Interface edits in a minibinder against a Flavobacterium MobB domain protein

The starting design was a 92-residue minibinder whose second and third helices lay against a site formed mostly by loops and strands. Its target was a molybdopterin-guanine dinucleotide biosynthesis protein B (MobB) domain-containing protein from Flavobacterium. No experiments were involved, and all structures and binding outcomes were computed.

Target sequence: MKYIIVKGAKSAGKSETINEVCRRLKPESISKVYFTEAGKIHLQKLFSTSDLSDGTYIITVRKKNILLVSGAPTQQRLSITTILESVNNLNMSPDFAIIAMRGLEKLKNFSTAKELERFGKCIYETKIWRIPSHKYNLTEEWNKRISYLTAITLHNIT

Starting binder sequence: QNDDNLSPEEIKAKEKELEKIRKEYVKELREAVEETNDESVFVKKYYELSDSFKALSPSPAFEEIEDDFMDEMNALYDEFLKKTDALAAANQ

Modelled complex:
Amino acid sequence: MKYIIVKGAKSAGKSETINEVCRRLKPESISKVYFTEAGKIHLQKLFSTSDLSDGTYIITVRKKNILLVSGAPTQQRLSITTILESVNNLNMSPDFAIIAMRGLEKLKNFSTAKELERFGKCIYETKIWRIPSHKYNLTEEWNKRISYLTAITLHNIT
Amino acid sequence: QNDDNLSPEEIKAKEKELEKIRKEYVKELREAVEETNDESVFVKKYYELSDSFKALSPSPAFEEIEDDFMDEMNALYDEFLKKTDALAAANQ
């Protein structure tokens, strides 16, 4: 599995970034992944990209499965190992992933970048900062960010 | 370049200095939340402090302190927006 890491502080725009990449990919399907206390997972099909939030999603683009972890593992209180093992056990092994994370993770049981090395290769890692504007999504900085991440994703699933 | 080749003792000393600067910059931006209702004035201060802090902490060794700083800066921007939204609603 090839993957991208999007790092940033709280409110830097990690989930907004990943969710907008999702919208630009125009997925054939979107499923939200829910985790129970027993580590079992449920899939909920989403009918609109407007329902994307700080979660874990499996999307289908050009018959490829893409894992989106738009809420950082520390924010979801779910290790990336738990997420990937659970998704793999559903026979939904992702061809590509885009994962939000903190720069360094304060919770002791989280080492997201290190854990990911067991599942594939990081092809791009970027740190993002908040764009302090009411219309942040109309800025050139935002559009360049989203276009670049979308292009990398498309190149690596085709 | 000095941050890339620091000894453990130099890293600890720089961490202490960065924590002091973080507290000072957060205080300065908190003061700006109270002193202005103009977003352009606030955002100028936000960038001044954030760019300065990033220049002081370019090494991955200080990434945790940088993230703590940015968490606080972003929270203060959210407080500023909440204040200006409330003022706009009151003035109708």

On binder helix 2, V43, Y46 and Y47 gathered around target P132, while K54 rested on target W129. Helix 3 presented E63, E66, D67, D68, D71 and D78 to the target's basic K7, R102, K106, K127 and R130. Binder M70, Y77 and L81 added packing along the target loop from W129 to H134. Each trial was compared with the template, the best design up to that point.

In trial 1, the E66->Q variant had a stronger predicted interaction with the target and became the template. A salt bridge to target K127 gave way to glancing contact with K127 and W129. These contacts did not explain the gain, although removing a charge may have eased repulsion along the acidic helix.

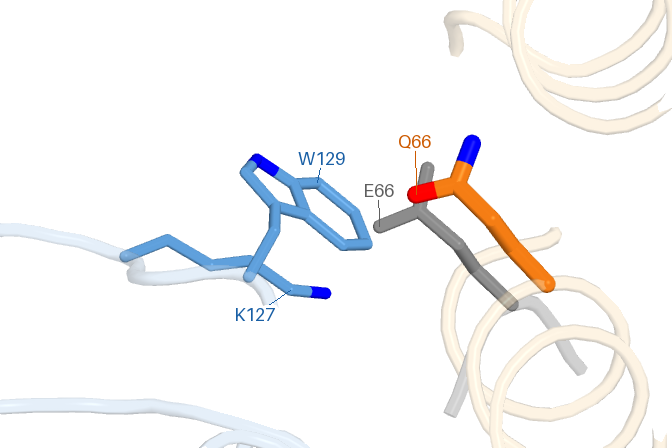
E66->Q near target K127 and W129, with the old side chain gray, the new one orange and target residues blue. Throughout, dashed lines are the polar contacts of just the one model drawn; the text counts only contacts that most of the models share.

According to the model, Y77->F increased binding in trial 2, and it was carried forward. The ring still lay against target R130, P132 and S133, but the hydrogen bonds to the S133 and H134 backbone disappeared, as did binder D68's salt bridge to target K106. The position apparently needed the ring more than the hydroxyl.

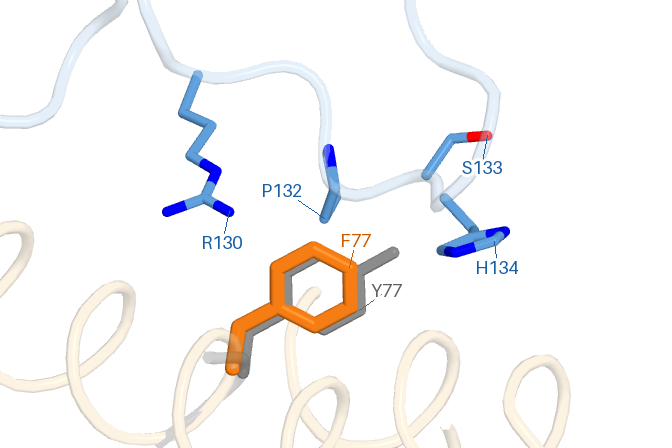
Y77->F beside target R130, P132, S133 and H134.

With D67->E in trial 3, the complex was expected to be less stable. The longer acid exchanged a salt bridge to target K127 for one to R102 and reached the G103 backbone. Binder E63 also lost target K127, and binder D71 lost its hydrogen bonds to target S11. On this template, the losses may have outweighed the new contacts.

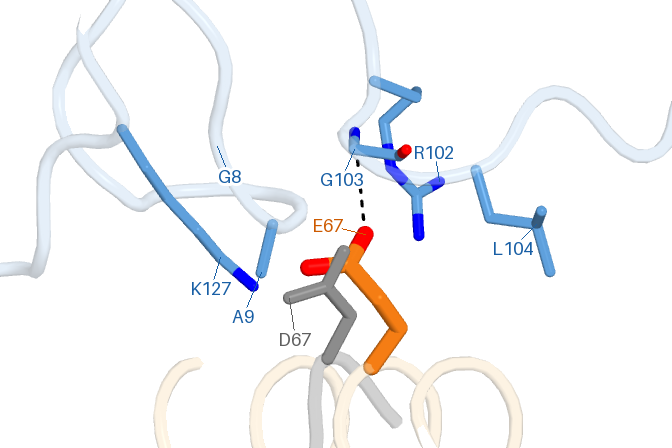
D67->E among target A9, R102, G103 and K127.

Trial 4 introduced D71->W, and the result was a steep decline in predicted binding. Tryptophan still touched target K10 but gave up the aspartate's hydrogen bonds to the S11 side chain and backbone. Binder N74 lost its bond to target S11 too, suggesting that the bulky ring disrupted a close polar fit.

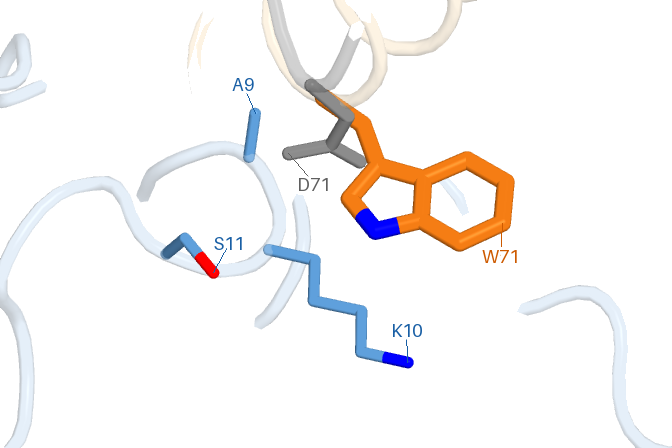
D71->W beside target A9, K10 and S11.

The E39->F variant of trial 5 was predicted to bind far less tightly than the template. Phenylalanine lay against target S133 and H134 but could not reproduce the glutamate's hydrogen bond to the H134 backbone. Binder D71 also lost its bonds to target S11. Nonpolar packing seemed a poor substitute for the polar contact.

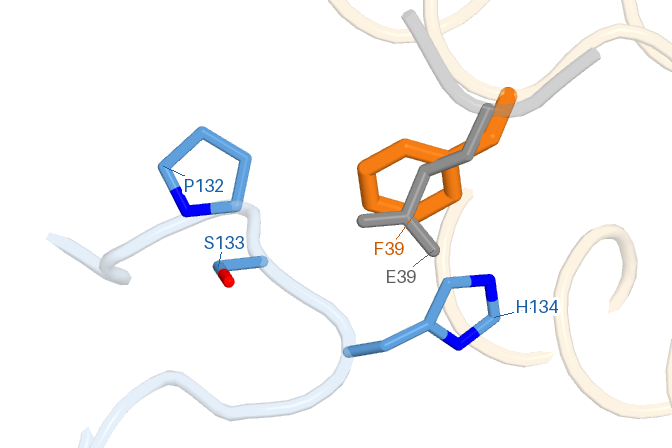
E39->F near target P132, S133 and H134.

In trial 6, V43->F + E63->Q + D78->P rendered predicted binding much weaker. The original residues had packed against target P132, paired with K7 and K127, and paired with R130, respectively. The variant could not be placed reliably, so its contacts were unknown. Proline may have distorted helix 3 while removing a salt bridge, but no edit's effect was isolated.

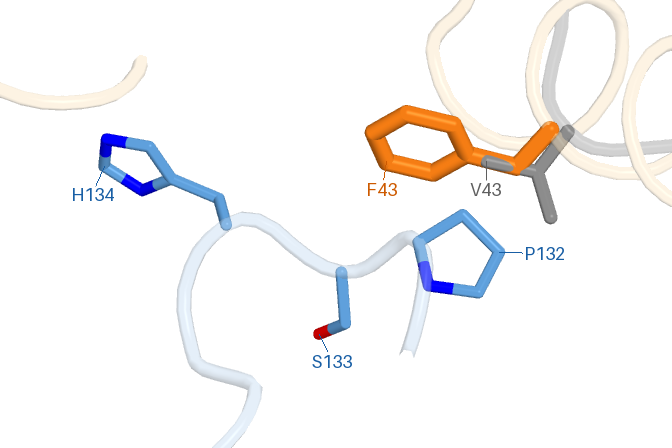
V43->F near target P132, S133 and H134, with the variant laid onto the earlier design's pose.

In the N74->L variant of trial 7, the modelled interaction was greatly weakened. Leucine kept contact with target R130 and bonded to it through the binder backbone, but lost both the hydrogen bond and the packing with target S11. Binder E64 also parted from target K106. A polar amide probably suited the edge of the S11 loop better than a hydrocarbon.

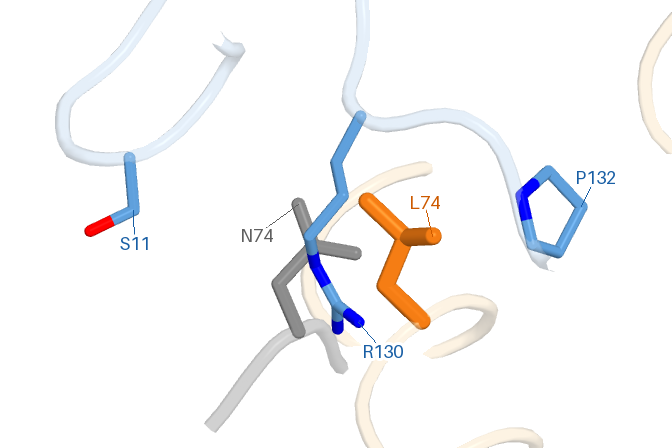
N74->L among target S11, R130 and P132.

The model indicated that E39->K sharply decreased binding in trial 8. No dependable pose emerged to show what replaced the glutamate's contacts with target H134. Like phenylalanine, lysine has no side-chain hydrogen-bond acceptor, and its positive charge may also have been unfavorable near this basic site.

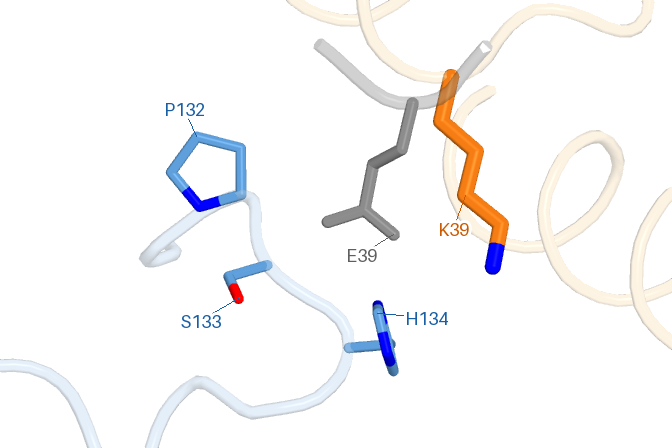
E39->K near target P132, S133 and H134.

Once the binder acquired V43->S + Y47->R + D67->E in trial 9, the complex was predicted to be more stable, and this design became the template. Binder S43 and R47 both stayed against target P132, with serine adding a hydrogen bond to its backbone and arginine a salt bridge to target E141. Binder E67 bonded to the target G103 backbone and now paired with both R102 and K127.

Elsewhere, binder Q66 gained a hydrogen bond to target K127, while binder E63 and E64 lost salt bridges to target K127 and K106. Because D67->E alone had been unfavorable, the gain presumably depended on one or both helix 2 edits, although their shares could not be separated.

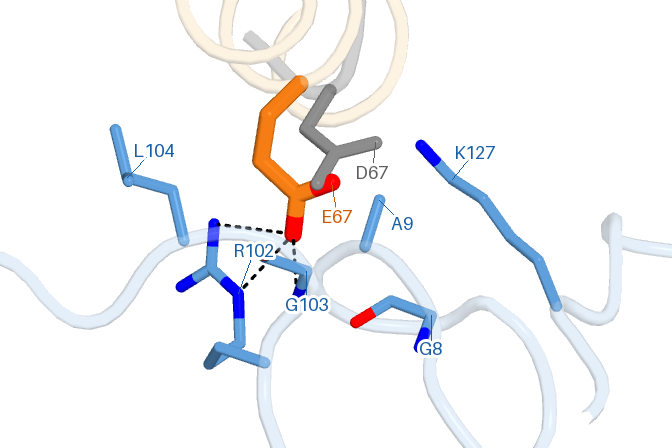
D67->E among target A9, R102, G103 and K127.

Introducing Y46->H in trial 10 brought a decline in predicted binding. Both rings lay against target P132, and binder E67 even gained a bond to the target A9 backbone. The contacts left the decline unexplained, though the smaller, more polar ring may have covered the proline less well.

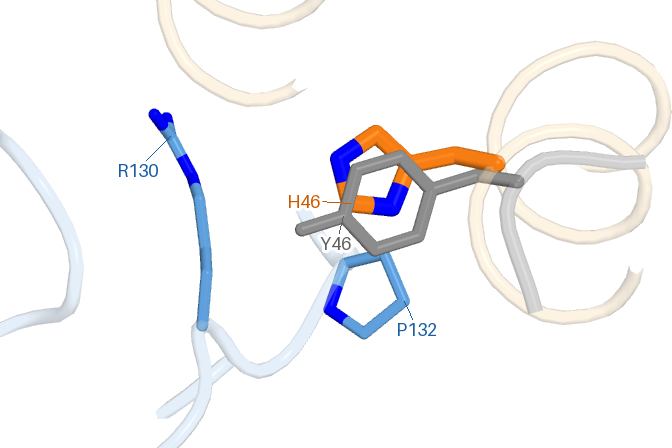
Y46->H beside target R130 and P132.

The K54->R variant of trial 11 was expected to bind about as well as the template and was not kept. Either long, basic side chain could rest on target W129, and the loss of binder Q66's hydrogen bond to target K127 had no evident cost.

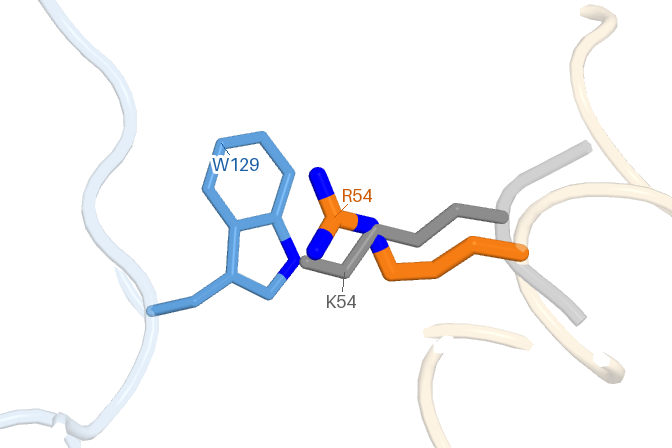
K54->R beside target W129.

In trial 12, D71->Q made the design a weaker binder in the model. In this template, aspartate bonded to the target K10 backbone and paired with R102, whereas glutamine only packed against K10. Together with the tryptophan result, this suggested a need for a short, acidic side chain.

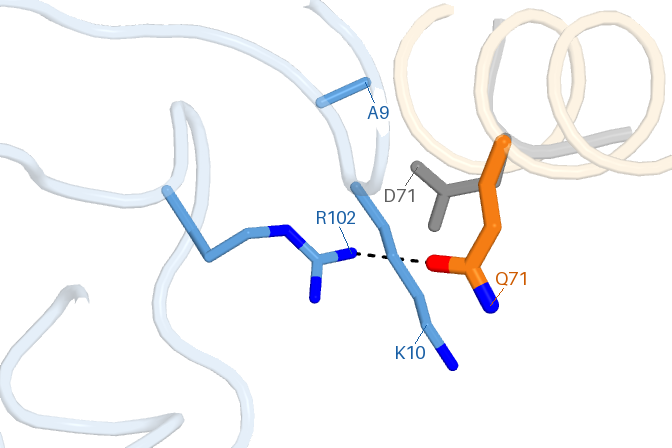
D71->Q near target A9, K10 and R102.

In the F77->I variant of trial 13, the computed interaction was weakened. Isoleucine still met target R130 and P132, and new contacts formed around S133 and H134, but binder S43 and R47 no longer packed against target P132. The flat ring may have seated this loop better than a branched side chain did.

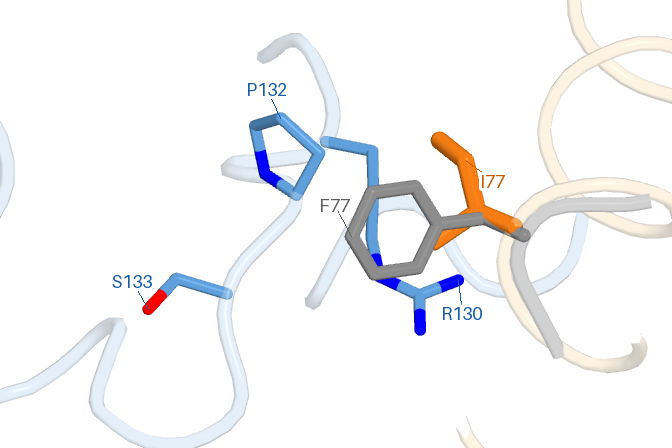
F77->I beside target R130, P132 and S133.

According to the model, M70->E left binding essentially unaffected in trial 14, and the template stood. Glutamate retained contact with target W129, reached A9 and formed a salt bridge with K127, while binder Q66 lost its bond to that lysine. The new pairing may simply have offset this loss and the cost of partly burying a charge.

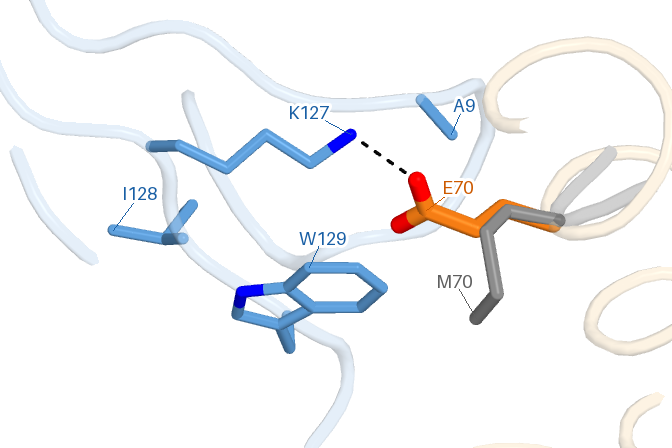
M70->E among target A9, K127 and W129.

With E63->W in trial 15, the complex was predicted to be about as stable as before, and the edit was not retained. The salt bridge to target K7 vanished, and tryptophan found no lasting partner. Binder E67 lost its pairing with target K127 but gained a bond to the L104 backbone. The K7 bridge appeared dispensable.

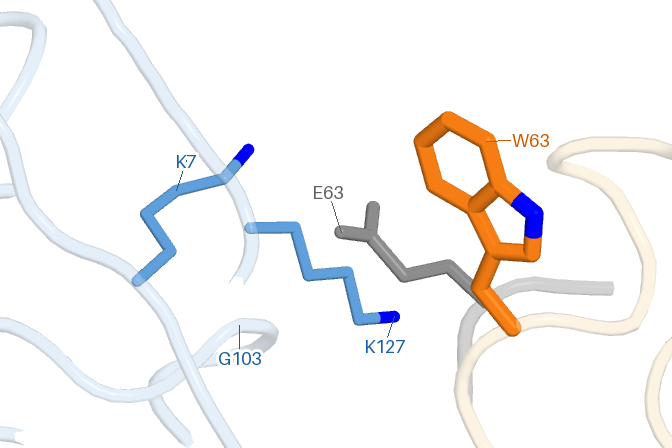
E63->W near target K7, G103 and K127.

Trial 16 introduced K27->A + Y46->H + K54->R, and predicted binding declined. Position 27, on binder helix 1, had no consistent target contact before or after, while H46 and R54 maintained contact with target P132 and W129, respectively. The earlier single edits pointed to Y46->H as the likely cause, although K27->A was never tested alone.

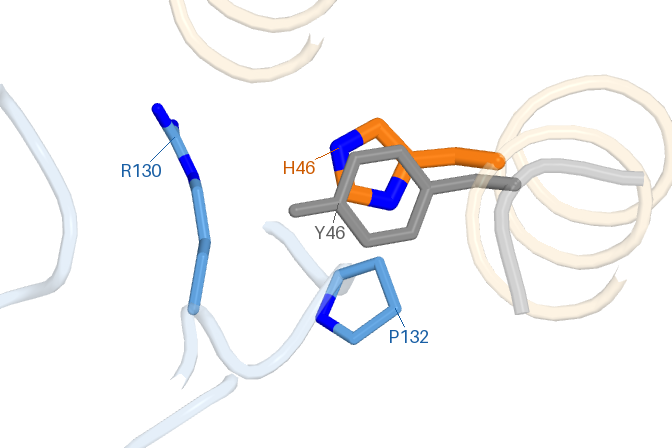
Y46->H near target R130 and P132.

The E63->D variant of trial 17 was expected to bind roughly as tightly as the template, which was retained. The shorter acid no longer reached target K7, and binder E67 again lost its salt bridge to target K127. As with tryptophan, the result implied that position 63 contributed little.

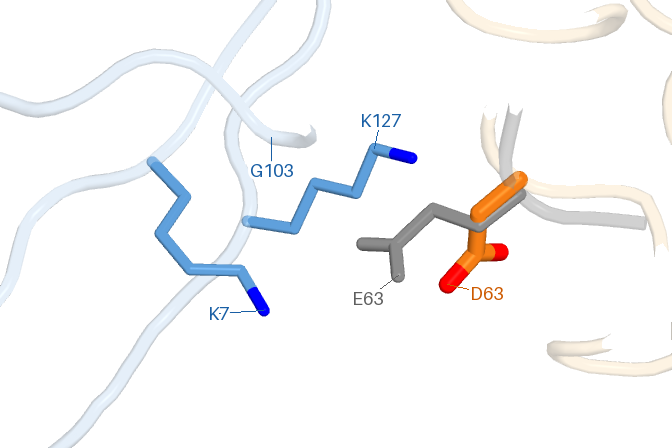
E63->D near target K7, G103 and K127.

The best design overall came from trial 9 and carried V43->S + Y47->R + E66->Q + D67->E + Y77->F. It was predicted to bind far better than the starting design, and its interface was modelled with confidence.

Final binder sequence: QNDDNLSPEEIKAKEKELEKIRKEYVKELREAVEETNDESVFSKKYRELSDSFKALSPSPAFEEIQEDFMDEMNALFDEFLKKTDALAAANQ

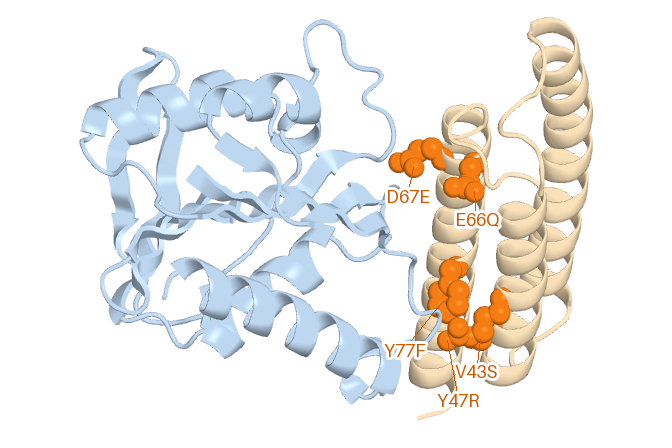
The final complex, with the target pale blue, the binder pale orange and side chains that differ from the start as orange spheres.

The predictions favored a binder that surrounded target P132 with aromatic rings, Y46 and F77, and placed polar partners nearby. These were binder E39 for target H134 and, supported only as part of a combination, S43 for the target P132 backbone and R47 for target E141. Along helix 3, they favored a short acid at 71 for target K10 and R102, a polar amide at 74 beside target S11, and a neutral amide at 66. Glutamate at 67, spanning target R102 and K127, was favored only alongside the helix 2 edits.

Binder positions 54, 63 and 70 tolerated the single edits tried. The predictions weighed most heavily against hydrophobic replacements at 39, 71 and 74, charge reversal at 39, and the combination that put proline in helix 3. They also disfavored glutamine at 71, histidine at 46 and isoleucine at 77.